# Minibinder design against a TIGR02281 family aspartic protease

The target was a TIGR02281 family clan AA aspartic protease from Hyphomicrobiales, possibly a single domain of it.

Target sequence: MAELAPGHPAESGHTVALARSQSADFQINTQVNGRSVPMILDTGASAVVLSNEDAKAIGLPVEMIKYTVGIATANGHTKAAEVTLDQIAVGSIVERAVPALIAQPGQLKTSLLGMSFLNRLQSWEVRGDRLVLRGYP

Starting binder: MEFDTLDEAIEAARRLVAELGGRFQLIIQIVYTDEDGEPVERGVNVRLPEDLDIDEVLRRLRARGARNVRLRIERR

This is the structural model for those sequences.
Amino acid sequence: MAELAPGHPAESGHTVALARSQSADFQINTQVNGRSVPMILDTGASAVVLSNEDAKAIGLPVEMIKYTVGIATANGHTKAAEVTLDQIAVGSIVERAVPALIAQPGQLKTSLLGMSFLNRLQSWEVRGDRLVLRGYP
Amino acid sequence: MEFDTLDEAIEAARRLVAELGGRFQLIIQIVYTDEDGEPVERGVNVRLPEDLDIDEVLRRLRARGARNVRLRIERR
């Protein structure tokens, strides 16, 4: 399939290509620990950040973990929980043991695919309406 | 660590690997405008010492006319 659709990557080896959504962001369907988690690309986020709701839906113990990591948000400072995700997959790209944060309930509507994932790749590129991710073999 | 030029980052990376040991990544983030006028943002991650052909990576980046290059070295 030569067409690029939001959230559904085109694959070739360890290379994944995506198009911008109608909202002008990159909406990426990921698999986190084997469960589907839609995310938005955020090169400004230092880590992958899961919404509390997404973390709960994939089975993370959001009521039992401690929210001790200070982060800055648009609404000021808040605390997030630190976790390591066993696996994140975007198409054929699979990264393991990825550092991530879990936001407080209601603070984040959509999980963010940030630099803790992108720094595992060989390269990434945003050009116009196109995102290309290149994983290591 | 951050650097103003690619040559400074390479020299620092080689020194860190040679003198201090350990595993590092050189994180390269660039912004440029392509031949059609489209803004491009790109990240490239070089694993040290495994990816010893850093000069080839740099040659390709320079050929693209990269501007606004941000360079960091981080321990892996």

All structures and binding effects here are computational predictions that only experiments could confirm.

## 1. L20A + E41L + E50A + I73L

Predicted binding was essentially unchanged. Binder Glu41, on strand 2, had rested against target Trp124 and hydrogen-bonded to target Val126, backbone to backbone. Leucine kept both interactions and also reached target Thr43, while binder Arg42 stopped leaning on target Glu125. The other replacements had no lasting contact with the target, and the starting design remained the running best.

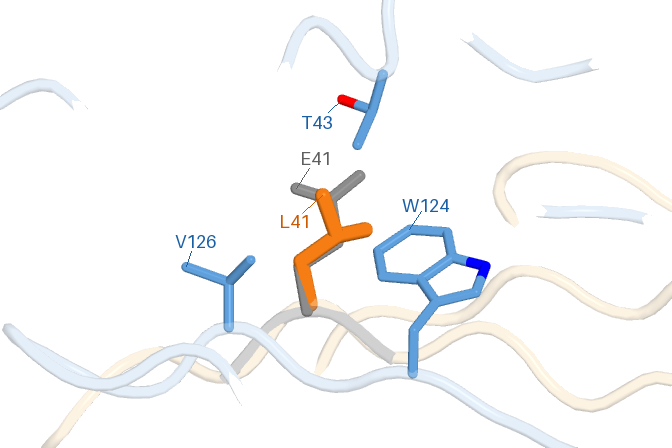
E41L beside target Thr43, Trp124 and Val126, with the old side chain gray, the new one orange and target residues blue. Only one of the repeated predictions is pictured each time, with dashes for its possible hydrogen bonds; the discussion ignores those that don't recur across predictions.

## 2. E38N + R47V

This mutant ranked worse and was dropped. Binder Arg47, on strand 2, had lain against target Tyr136, a contact the shorter valine did not keep. Asn38 only grazed target Arg127 and Gly128, much as Glu38 had grazed Gly128. Binder Pro39 gained a backbone hydrogen bond to Gly128, so losing the tyrosine contact seemed the likelier cost.

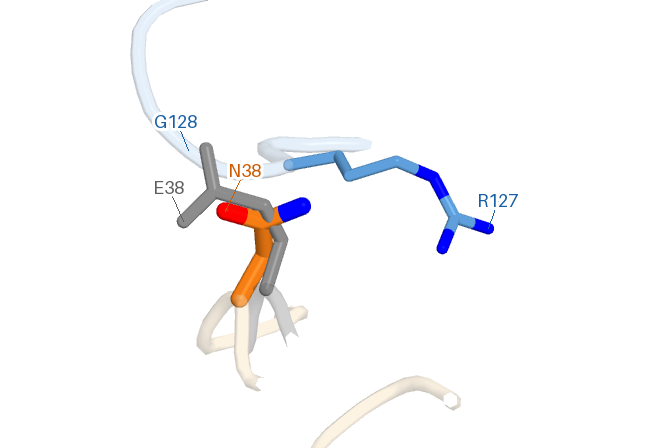
E38N near target Arg127 and Gly128.

## 3. Q29H + E41M + G43A + R64E

The net predicted effect was neutral, so the running best stayed. Binder Met41 touched target Thr43 and Trp124, and Ala43 kept glycine's backbone bond to Trp124 while fitting its methyl group against that residue. R64E removed a positive loop charge near target Arg127, and binder Pro39 again bonded to target Gly128. On strand 1, His29 lost glutamine's faint contact with Trp124. These changes may have offset one another, or each mattered little.

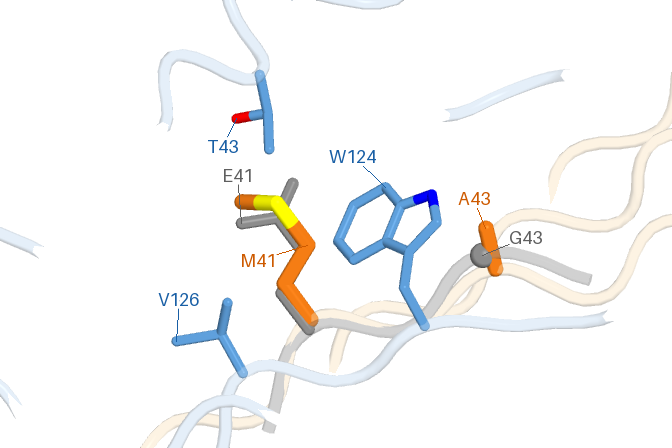
E41M + G43A with target Thr43, Trp124 and Val126.

## 4. D34W + G43H + D51I + R72Q

Predicted binding was sharply reduced, with no reliable placement of the binder, and the mutant was discarded. Tryptophan could not supply the salt bridge from binder Asp34, on strand 1, to target Arg127. Histidine put a bulky ring where binder Gly43 paired with the backbone of target Trp124, possibly crowding the strands. Either was a plausible cause, since binder Asp51 and Arg72 had only brushed target Tyr136 and Asn119, respectively.

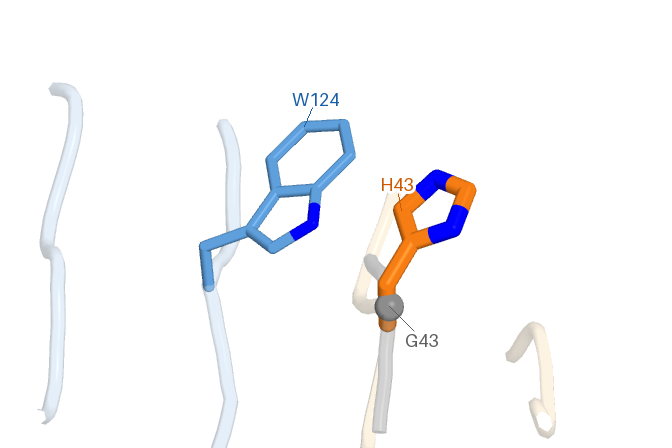
G43H next to target Trp124.

## 5. Y32W + R42M

The mutant ranked level with the running best and was not kept. Binder Tyr32, on strand 1, had hydrogen-bonded to target Arg127, which tryptophan merely skimmed. Met42 lay against target Glu125 as arginine had. In this design, neither the tyrosine's hydrogen bond nor the arginine's charge appeared essential.

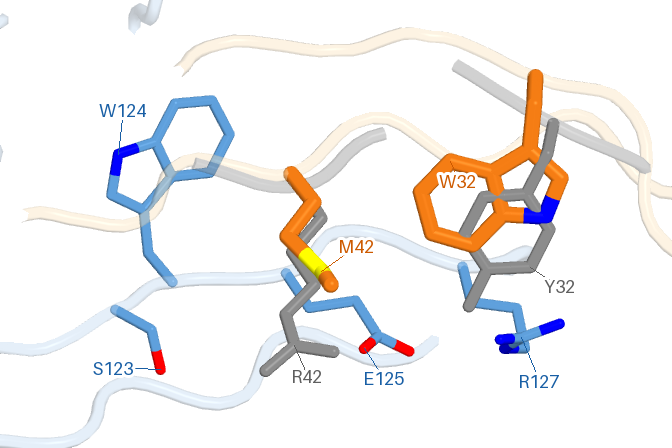
Y32W + R42M with target Ser123, Trp124, Glu125 and Arg127.

## 6. D34W + R42M + G43I + R47I

The predicted effect was strongly negative, leaving the running best in place. No dependable complex emerged. R42M had just been tolerated, so suspicion fell on the other replacements. They removed the salt bridge to target Arg127, put a branched side chain at the backbone pairing with target Trp124, and shortened the residue that had met target Tyr136.

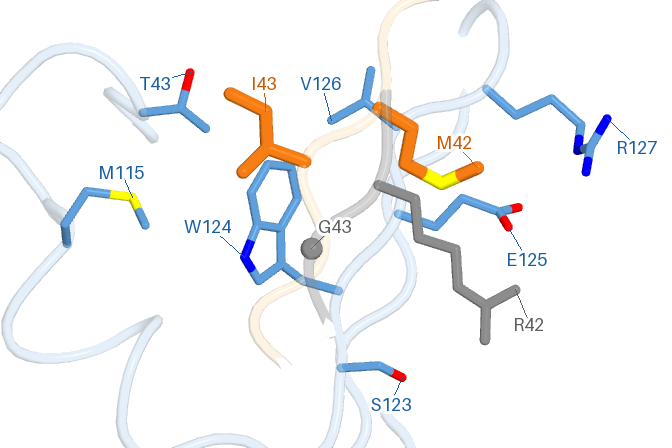
R42M + G43I laid onto the earlier design's pose, with target residues including Trp124, Glu125 and Arg127.

## 7. E41L + N68S

Predicted binding improved, and this mutant became the running best. Binder Leu41 preserved the contact with target Trp124 and the backbone bond to target Val126, and a nonpolar side chain plausibly suited the indole ring better than a carboxylate. Binder Arg42 no longer rested on target Glu125 but formed a salt bridge with it. Position 68, on strand 3, had no persistent target contact before or after. Because E41L had brought no net gain in mutant 1, leucine alone could not be credited.

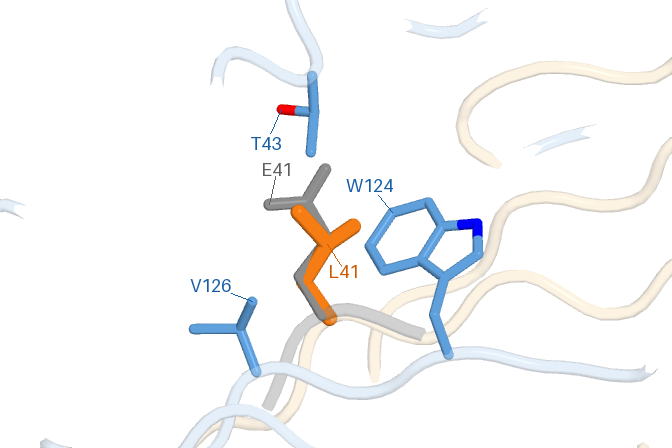
E41L with target Thr43, Trp124 and Val126.

## 8. Y32H + L41D

This pair ranked much worse and was rejected, its binding mode left uncertain. In the running best, binder Tyr32 only grazed target Glu125 and Arg127, whereas Leu41 sat against target Trp124. Aspartate was therefore the stronger suspect. Glutamate had been workable here, so charge alone was an unlikely explanation, but aspartate offers less hydrocarbon to the ring and is a poor strand former.

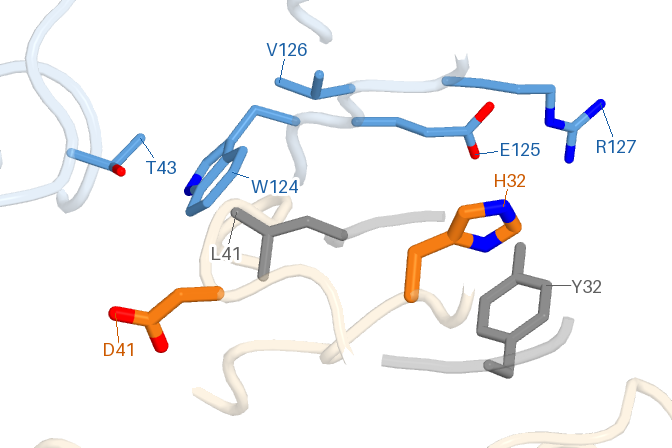
Y32H + L41D laid onto the earlier design's pose, with target Thr43, Trp124, Glu125, Val126 and Arg127.

## 9. R42M + G43I + N45H + R47M

Predicted binding fell steeply, and the mutant, which could not be placed with confidence, was set aside. Binder Asn45, on strand 2, had hydrogen-bonded to the backbones of target Leu118 and Leu121 and nestled against Asn119, while its own backbone bonded to target Gln122 and Tyr136. A histidine ring probably could not reproduce the amide's geometry. However, the mutant also enlarged Gly43, gave up the salt bridge to target Glu125 and replaced the arginine beside Tyr136.

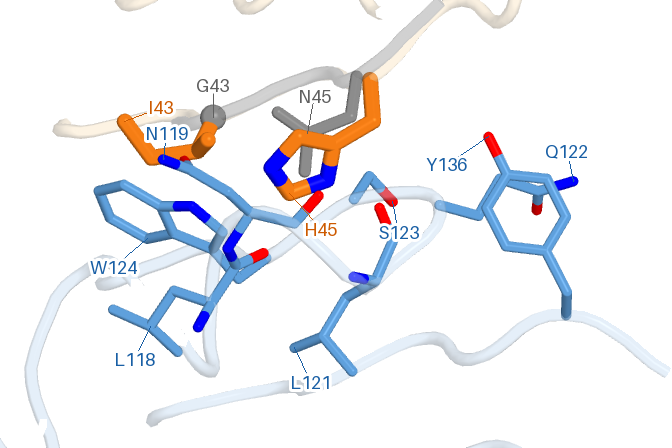
G43I + N45H laid onto the earlier design's pose, with target residues including Leu118, Asn119, Leu121, Gln122, Trp124 and Tyr136.

## 10. I27T + Y32E + L41W + G43S

The predicted effect was heavily negative, and nothing was carried forward. Backbone bonds to target Trp124 and Val126 survived, and binder Ser43 touched Trp124, but binder Trp41 and Gln29 both lost their hold on that residue. On strand 1, Thr27 gave up isoleucine's contact with target Asn119, and Glu32 made no lasting contact. Binder Arg42 lay against target Glu125 but near the like charge of Arg127. Strand pairing apparently needed the surrounding side-chain contacts as well.

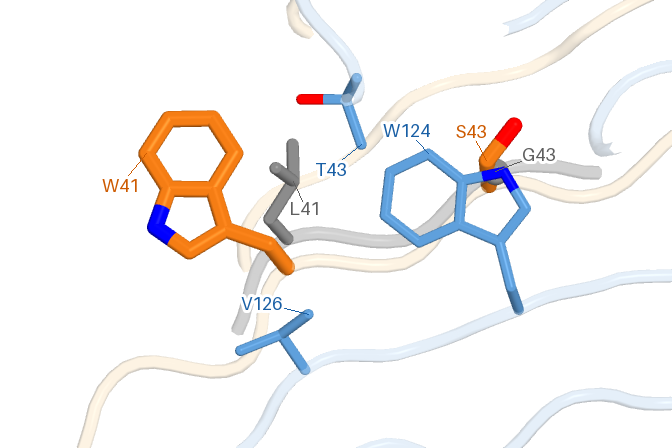
L41W + G43S with target Thr43, Trp124 and Val126.

## 11. Q29N + D34L

The mutant ranked far below the running best and was abandoned, with no trustworthy docking. Binder Gln29 had leaned on target Trp124, which the shorter asparagine might not reach. Leucine, although similar to aspartate in shape, could not form the salt bridge to target Arg127. This strengthened the case for Asp34, since Gly43 was intact this time, without isolating it.

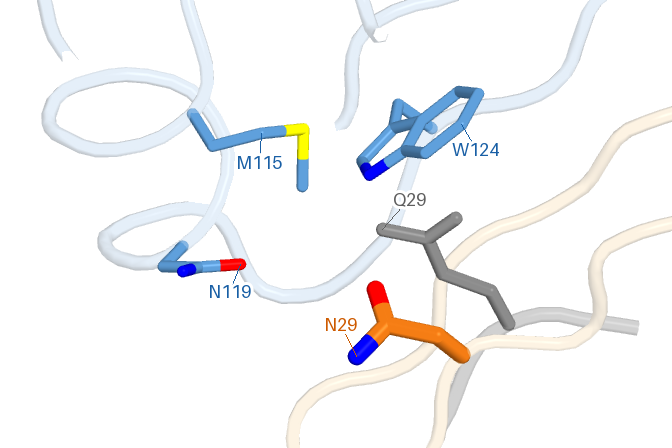
Q29N near target Met115, Asn119 and Trp124.

## 12. Q25S + I27Q + Q29I + D34Y

Predicted binding was greatly reduced, so the running best stood. The position of the complex was unresolved. All the replacements lay on binder strand 1, where Gln25 had hydrogen-bonded to the backbone of target Asn119, Gln25 and Ile27 had pressed against that residue, and Gln29 had met target Trp124. The salt bridge to target Arg127 was again removed, but too much changed to assign blame.

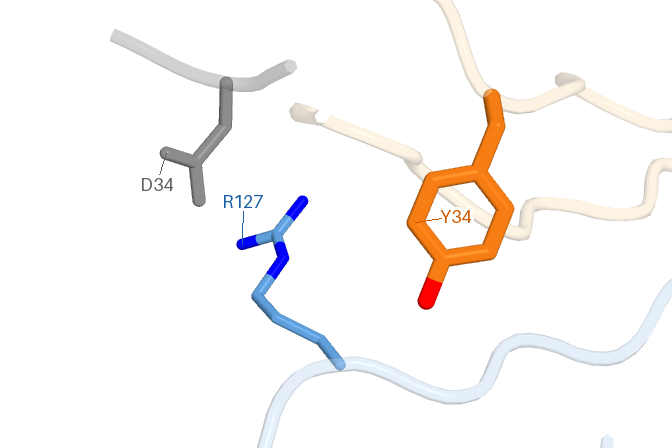
D34Y laid onto the earlier design's pose, beside target Arg127.

## 13. Q29E + L41M

The predicted effect was negative, and the pair was not adopted. Binder Met41 retained leucine's interactions with target Trp124 and Val126, but Glu29 lost Trp124 and only brushed target Met115. A carboxylate may have been unwelcome by these nonpolar side chains. A restored hydrogen bond from binder Tyr32 to target Arg127 and closer contact between binder Arg42 and target Glu125 did not compensate.

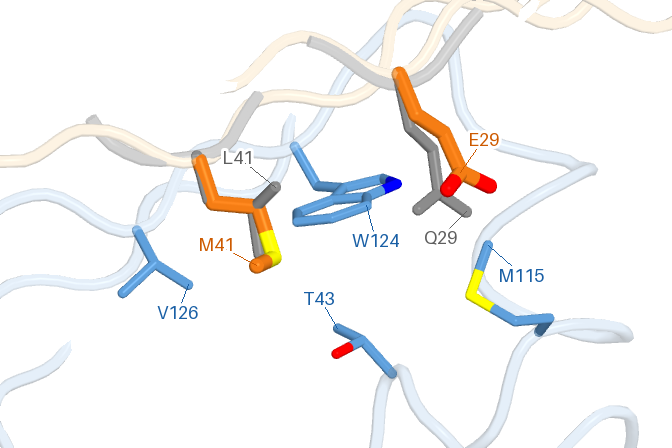
Q29E + L41M with target Thr43, Met115, Trp124 and Val126.

## 14. Q29V + L58M

This mutant ranked better and took over as the running best. Binder Val29 lay against target Trp124 as glutamine had, but offered a compact, nonpolar side chain that favors strands. Position 58, in helix 2, had no regular target contact with either residue. Valine was the more direct explanation, although the contacts were unchanged and an indirect effect of Met58 remained possible.

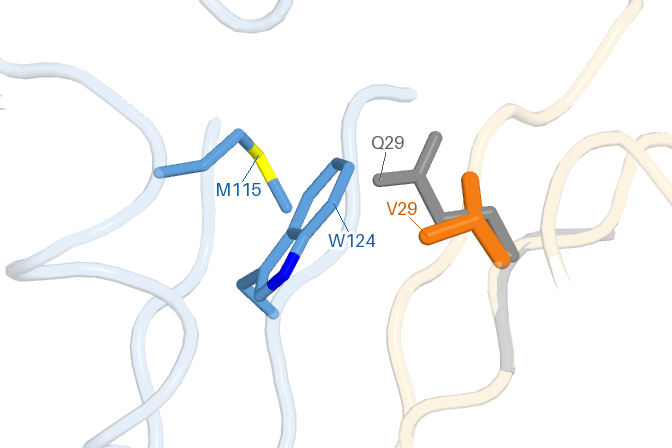
Q29V beside target Met115 and Trp124.

## 15. E38R + D55E + R59E + R64P

The predicted effect was positive, making this the new running best. Binder Glu38 had touched target Gly128 and hydrogen-bonded to its backbone. Arg38 lost that bond but stretched along both Arg127 and Gly128, while binder Pro39 gained a backbone bond to Gly128. Binder Arg42 settled against target Glu125, though near the like charge of Arg127.

R64P removed another positive charge near Arg127, and the helix 2 replacements made no sustained target contact. Mutant 3 had also removed Arg64 and gained the Pro39 bond without benefit, so the gain may have depended on the combination.

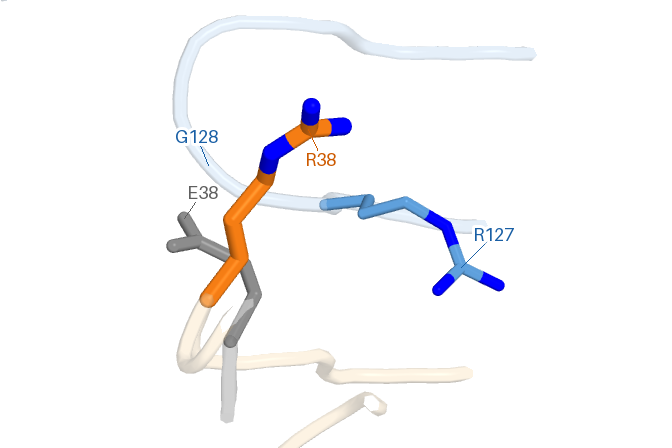
E38R alongside target Arg127 and Gly128.

## 16. D34Q + R42F + N45M + R47L

Predicted binding dropped severely, no credible complex was found, and the mutant was discarded. Binder Gln34 and Phe42 lacked the charges for salt bridges to target Arg127 and Glu125. Met45 could not make asparagine's side-chain hydrogen bonds, and Leu47 shortened the reach toward target Tyr136. Extra nonpolar surface apparently could not substitute for these interactions.

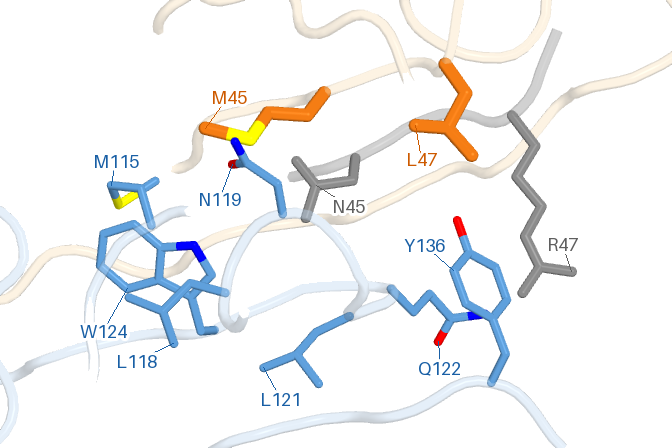
N45M + R47L laid onto the earlier design's pose, with target residues including Leu118, Asn119, Leu121, Gln122 and Tyr136.

## 17. L52D + R76L

The mutant ranked worse and was not retained. Neither loop position had a stable target contact before or after. Elsewhere, binder Arg38 lost target Gly128 and binder Arg60 lost its hydrogen bond to the backbone of target Gln122, while binder Arg47 gained one to the backbone of target Arg120. Putting a charge in place of Leu52 may have disturbed the binder's own packing, but the contacts did not establish a cause.

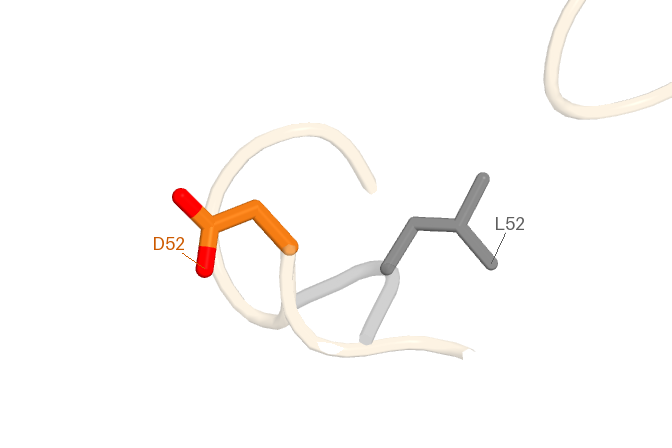
L52D, with no target residue close enough to be drawn.

## The final design and what the target wanted

Mutant 15 was the best overall, ranking far better than the start with a confidently predicted interface. It carried Q29V + E38R + E41L + D55E + L58M + R59E + R64P + N68S.

Final binder: MEFDTLDEAIEAARRLVAELGGRFQLIIVIVYTDEDGRPVLRGVNVRLPEDLDIEEVMERLRAPGARSVRLRIERR

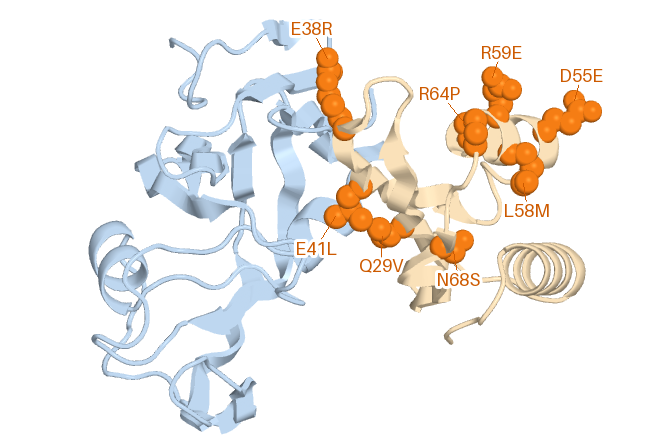
The whole final complex, target pale blue and binder pale orange, with side chains that differ from the start as orange spheres.

The predictions favored a binder strand paired along the target from Gln122 to Gly128, through the backbones of binder Pro39, Leu41, Gly43 and Asn45. Position 43 suited glycine and tolerated alanine, whereas larger residues appeared only in much poorer mutants. Target Trp124 was best served by moderate-sized nonpolar neighbors, binder Val29 and Leu41.

Polar anchors flanked this patch: binder Asp34 for the salt bridge to target Arg127, and the amide of binder Asn45 for the backbones of target Leu118 and Leu121. Every mutant that replaced either lost its reliable placement, though always with other replacements present. The predictions also favored keeping binder Ile27 against target Asn119, Arg47 against Tyr136, and Arg38 and Val40 along Arg127. Binder positions 32 and 42 were more forgiving.

Judging from these combined replacements, the choices to avoid were bulk at binder position 43, aspartate or tryptophan at 41, glutamate at 29, and the loss of either polar anchor.